Recognition of a DUF86 protein by a nanobody

The target was a DUF86 domain-containing protein from Alteromonadales. The site considered here was largely helical, mixing hydrophobic side chains with polar and acidic ones.

Target sequence: MSYADTKYVVLYQKNWTEALRTAKRLSSSLQRLASDFPISSASLVSADDDLQDKIDAFRVRFADLQDCIGHKLFRNLLKLEEETPISMVDVLNMMEKRSVLSSPQQWKLLREVRNAFSHDYPESEHERSEALNLAWQHADQLLVILVNLQHYVHSIGIELEGDINALIKA

Starting nanobody sequence: EVQLVESGGGLVQPGRSLTLSCAASGSTDGLYVSGWYRQAPGKQRELVAAIGIRTPYYADSVKGRFTISRDNAKNSIYLQMNSLRPEDTALYYCARGADSYDNMQYWGQGTQVTVSS

Predicted structure:
Amino acid sequence: MSYADTKYVVLYQKNWTEALRTAKRLSSSLQRLASDFPISSASLVSADDDLQDKIDAFRVRFADLQDCIGHKLFRNLLKLEEETPISMVDVLNMMEKRSVLSSPQQWKLLREVRNAFSHDYPESEHERSEALNLAWQHADQLLVILVNLQHYVHSIGIELEGDINALIKA
Amino acid sequence: EVQLVESGGGLVQPGRSLTLSCAASGSTDGLYVSGWYRQAPGKQRELVAAIGIRTPYYADSVKGRFTISRDNAKNSIYLQMNSLRPEDTALYYCARGADSYDNMQYWGQGTQVTVSS
């Protein structure tokens, strides 16, 4: 491994530790909300402060993990491998080639899901419940992407602190 | 190559319970999503219940009555169906996919559930 690779390897390892911490928080939100989903518009209208706080945490943790994966893990993996992607489409194609993503469309869908529940004022509670349920249906994909990242990074000889498989088994 | 085999279907009276099983053979590495679908005559196949890494999903029509579960040691998933209704009559399919409930890659042949008095 080159001298420059050693610096980026250490950075990636730090990003990984951050991503695992973020994934644990998202996983906690998913566990705490499991009995509430799929959530109806009636349930949203009648939600007490506790349920609303759990929903807000879910939204934030979904977005935080996706941002960590896309802005830190994808980007810095490519840097440590000395790749020079010229566009986001190129980044996603490189993740597919590494079997980190099943397709570029997988990531684009996750971005659309995130954007759908980021609206502060949806037109109706029905639209809000649909966006939340869509995020609920796809939240596990973020965890799967971490599993695939760990597998790939181990295959190129980089050690990581912490094990996503241990997290998802708990 | 993954093969999925369902079992546990049958004829039952309304209000009774039934447990469906789906055993997988072959390697299921990389298949993080499993589910049960059903298709009644003349209707489209619909997702009944699914389980991923953390998020179980249930159709509104079965929520509170059906429970999906997984036994990784036996490489199997189950559907516990309580308080069965005539409307639950259908051919039930097990499915597995990599990461999405709406893009399953492997399907079983189906097991018939018939609920009638």

The structures and binding changes described here were predicted by a computational model, not observed. Residues are numbered sequentially along each chain, not by an antibody scheme.

The binder bearing A98M, in CDR3, was predicted to underperform the starting design. Neither could be placed reliably on the target, so no contact explained the difference. The starting design remained the current lead.

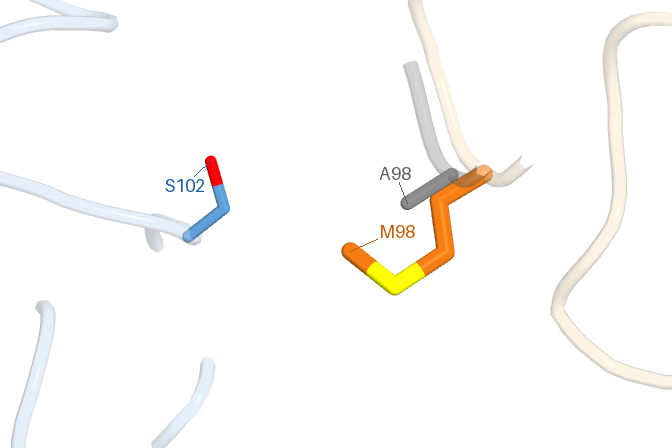
Binder mutation A98M is shown with target S102, with the old side chain gray, the new one orange and the target residue blue. Here and below, any dashes link polar atoms that lie close in one sampled model; some don't hold up in repeat predictions, and the text doesn't count them.

R54F in CDR2, together with A98R, left the modelled hold on the target tighter. A defined complex emerged, in which binder F54 lay against target S27, L30, Q31 and L143 and made a backbone hydrogen bond with D140. Binder R98 only grazed target S99 and N148. An aromatic ring plausibly suited the leucine-lined patch better than a charged arginine, although the two mutations were not separated. This mutant became the current lead.

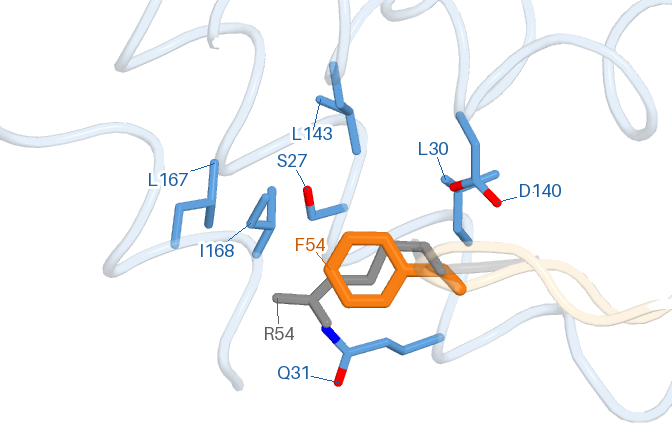
Binder mutation R54F is shown with target S27, L30, Q31, D140 and L143.

Computed against the current lead, Y57N in CDR2 with R98Q was positive for binding. Binder Y57 had made no lasting contact, whereas N57 brushed target P38, W136 and Q137. Binder Q98 kept only a faint touch on target N148, and binder I53 gained packing against target L143. Smaller side chains at the rim may have let CDR2 settle more closely. Both mutations were carried forward.

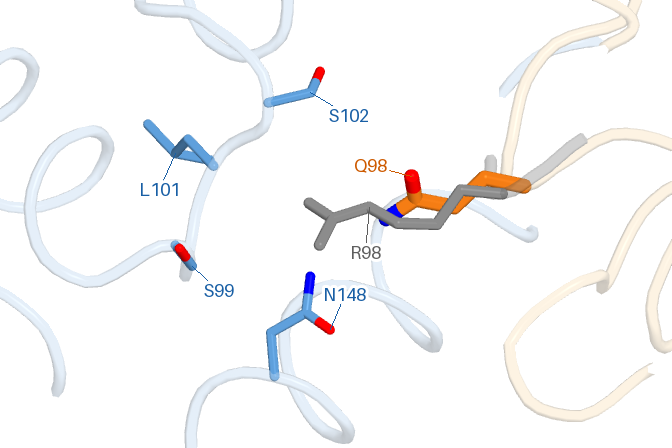
Binder mutation R98Q is shown with target S99, L101, S102 and N148.

Judging by the prediction, Y101F in CDR3 was a non-event for binding. Either ring rested on target Q137, suggesting that the hydroxyl added little. Binder P56 lost its packing against target A34 at no evident cost, and the current lead was kept.

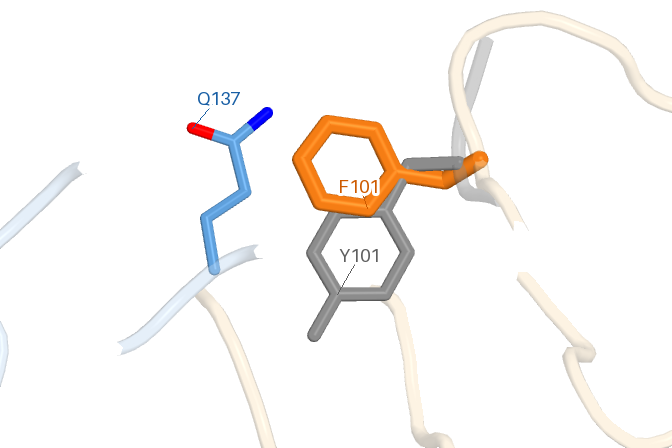
Binder mutation Y101F is shown with target Q137.

Predicted binding with F54R and N57Y worsened sharply. This double reversion removed the ring from target L30 and L143 and the asparagine from the rim, leaving no credible complex. Binder Y57 had been compatible with a defined complex earlier, which made position 54 the likelier cause without proving it. The mutant was discarded.

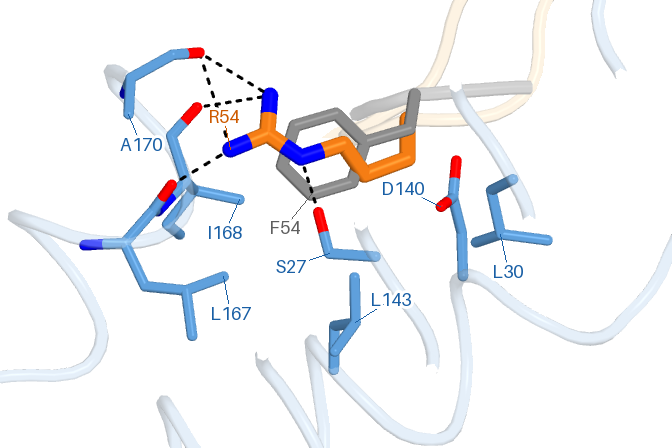
Binder mutation F54R is shown with target S27, L30, D140, L143 and I168.

The binder bearing Q98K and Y101P was predicted to perform like the current lead. Binder K98 skimmed target S102 and V144 as well as N148. Proline gave up the tyrosine's packing on target Q137, while binder N57 gained packing there and binder P56 lost its contact with target A34. These shifts may have cancelled, or each mattered little. Neither mutation was retained.

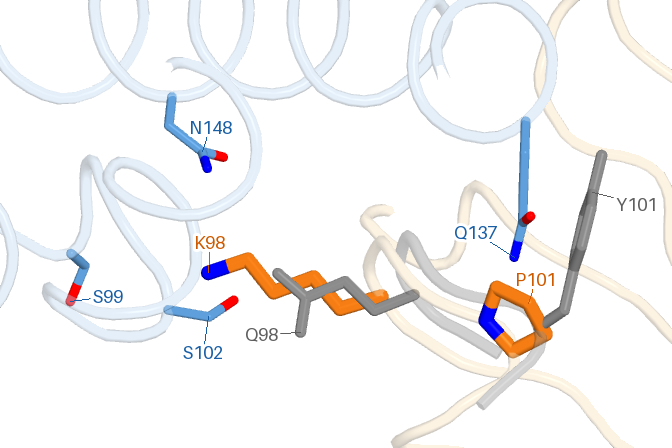
Binder mutations Q98K and Y101P are shown with target S99, S102, Q137 and N148.

D102F, in CDR3, tightened the binder's predicted hold. The aspartate had scarcely reached target Q137, whereas phenylalanine packed against target H138. As a lone mutation it earned the credit, probably because a broad ring could cover the histidine without the cost of stripping water from a carboxylate. This mutant became the current lead.

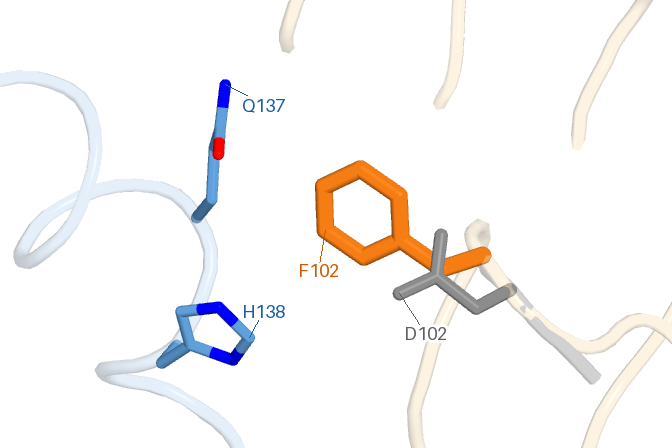
Binder mutation D102F is shown with target Q137 and H138.

The computed effect of Y32V in CDR1 with I53Y in CDR2 was strongly negative for binding. Binder Y32 had covered target V144, and binder I53 had fitted against target D140, L143 and I168, with a backbone hydrogen bond to D140. The mutant had no dependable binding mode and was dropped. Valine may have been too short for one contact, or tyrosine too bulky for the other.

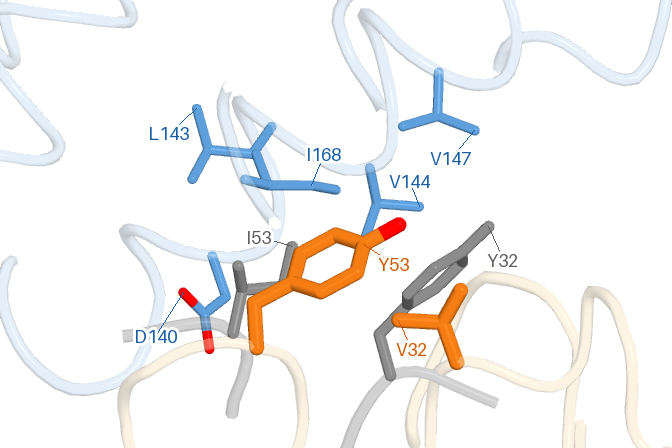
Binder mutations I53Y and Y32V are shown with target D140, L143, V144, V147 and I168.

On the model's evidence, Y101R with F102V was a large loss for binding. The rings that had met target Q137 and H138 were both removed, and the complex became uncertain. Binder position 101 had earlier tolerated proline, so losing that ring seemed an incomplete explanation; the new charge or the smaller residue at 102 may have contributed. The current lead stood.

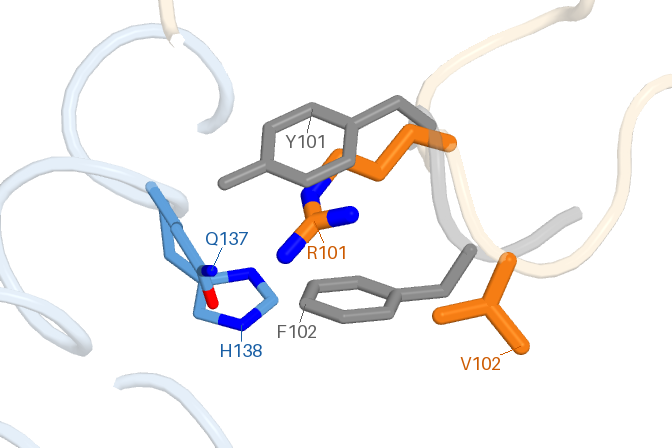
Binder mutations Y101R and F102V are shown with target Q137 and H138.

Modelled binding with P56I in CDR2 and D99K in CDR3 worsened greatly. Binder P56 had rested on target A34, with a backbone hydrogen bond to W136. Binder D99 had hydrogen-bonded to target Q106, made a backbone hydrogen bond with Q141 and packed against V144. Charge reversal could have upset this polar network, or isoleucine could have reshaped CDR2. No reliable arrangement remained, and the pair was set aside.

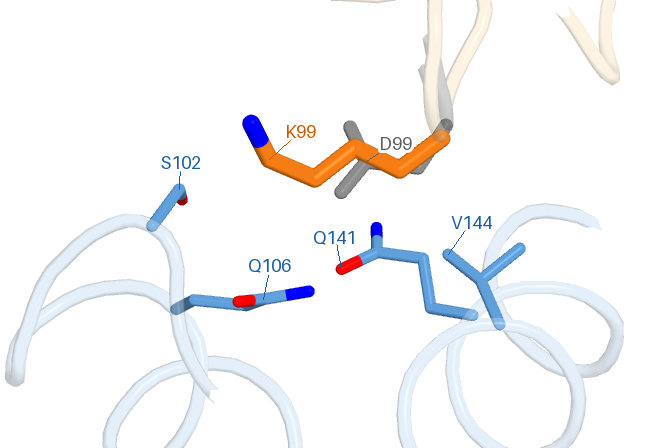
Binder mutation D99K is shown with target S102, Q106, Q141 and V144.

The binder bearing Y32L and T55V was predicted to fall far short of the current lead. In CDR2, T55 had nestled against target L30, W136 and D140, hydrogen-bonding to D140 through both backbone and side chain. Valine offered a similar shape without the hydroxyl, which could explain why no clear complex formed. However, the ring over target V144 was lost too, so the cause stayed open. Neither mutation was kept.

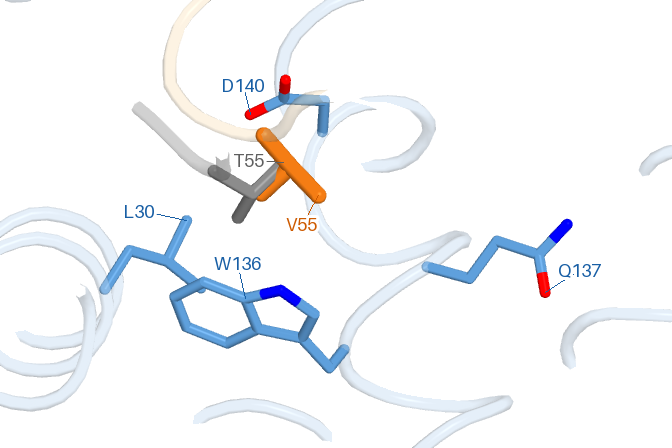
Binder mutation T55V is shown with target L30, W136, Q137 and D140.

G52D with F54H, both in CDR2, left the computed hold much looser. Binder G52 had lain just within reach of target D140, so aspartate there probably brought crowding and like-charge repulsion. Histidine also offered target L30 and L143 a more polar ring than phenylalanine had. Either might explain why the mutant could not be placed with confidence, and it was discarded.

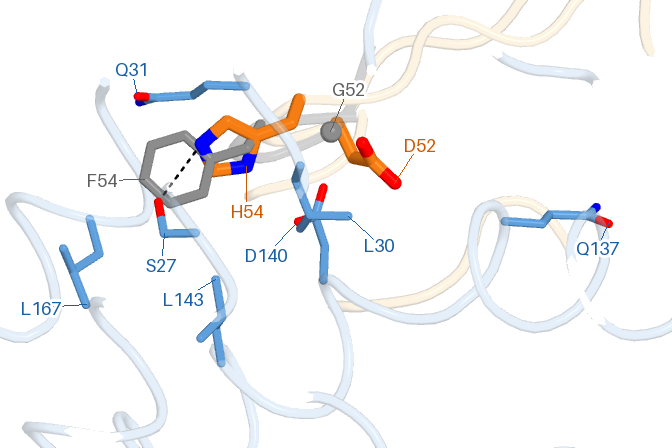
Binder mutations F54H and G52D are shown with target S27, L30, Q31, D140 and L143.

Computed against the current lead, Y32D with D99E was strongly negative for binding. Both original residues had packed against target V144. One mutation put a charge beside that nonpolar surface, while the other lengthened the acid that had bonded to target Q106, perhaps spoiling its geometry. No trustworthy complex was available to distinguish these effects, and the current lead was unchanged.

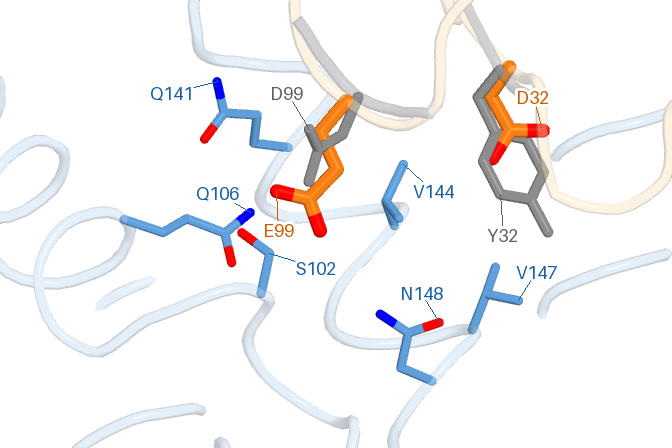
Binder mutations D99E and Y32D are overlaid on the earlier design's pose, with target S102, Q106, Q141 and V144.

Going by the prediction, T55K with F102N was a heavy loss for binding. Lysine might have been expected to pair with target D140, but was perhaps too long for the threonine's niche by target L30 and W136. Asparagine meanwhile removed the ring from target H138. The mutant found no convincing fit and was not retained.

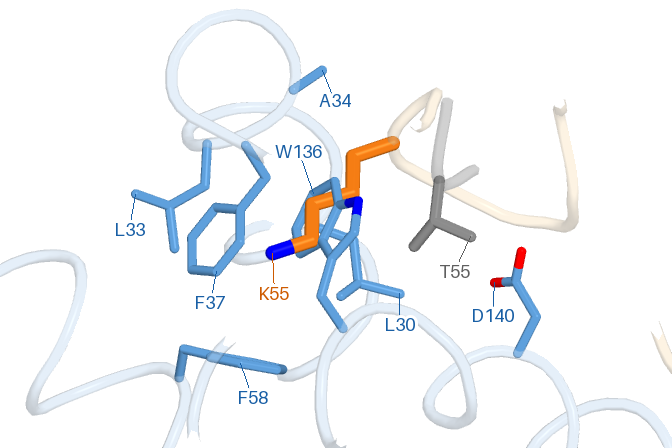
Binder mutation T55K is overlaid on the earlier design's pose, with target L30, A34, F37, W136 and D140.

Predicted binding with P56T and Q98R improved. Binder T56 preserved the backbone hydrogen bond to target W136 but gave up proline's contact with A34. Binder R98 grazed target V144, whereas Q98 by then had no persistent partner. Framework residue K63 stopped packing against target P38, though it hydrogen-bonded to that residue's backbone. These contacts did not readily explain the gain. Both mutations were kept.

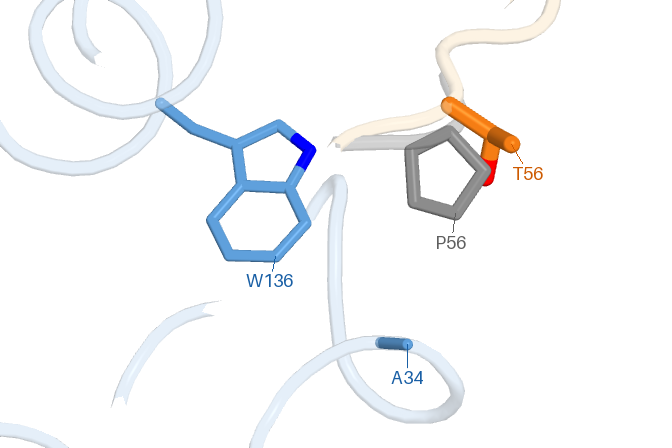
Binder mutation P56T is shown with target A34 and W136.

The best design thus carried R54F, P56T, Y57N, A98R and D102F, and was predicted to bind far better than the start, through a well-defined interface.

Final sequence: EVQLVESGGGLVQPGRSLTLSCAASGSTDGLYVSGWYRQAPGKQRELVAAIGIFTTNYADSVKGRFTISRDNAKNSIYLQMNSLRPEDTALYYCARGRDSYFNMQYWGQGTQVTVSS

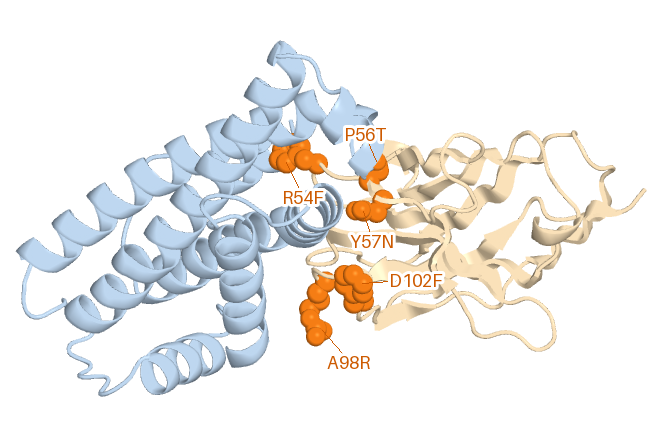
The whole final complex is shown with the target pale blue, the binder pale orange and side chains that differ from the start as orange spheres.

The predictions favored a binder whose CDR2 gripped target D140 with hydrogen bonds while covering the surrounding L30, W136, L143 and I168. On the binder, that meant an aliphatic I53, an aromatic F54 and a compact, hydroxyl-bearing T55, with glycine at 52. Around this core they favored binder Y32 over target V144 and I168, a short acidic binder D99 bonded to target S102 and Q106, and binder F102 against target H138, the only gain traced to a single mutation. Binder positions 56, 98 and 101 allowed some variation. The changes to avoid, though each was tested only within a pair, were new charges at 52, 54 or 55, a polar ring at 54, extra bulk at 53, loss of the hydroxyl at 55, longer side chains at 99, and removal of the rings at 32 or 102.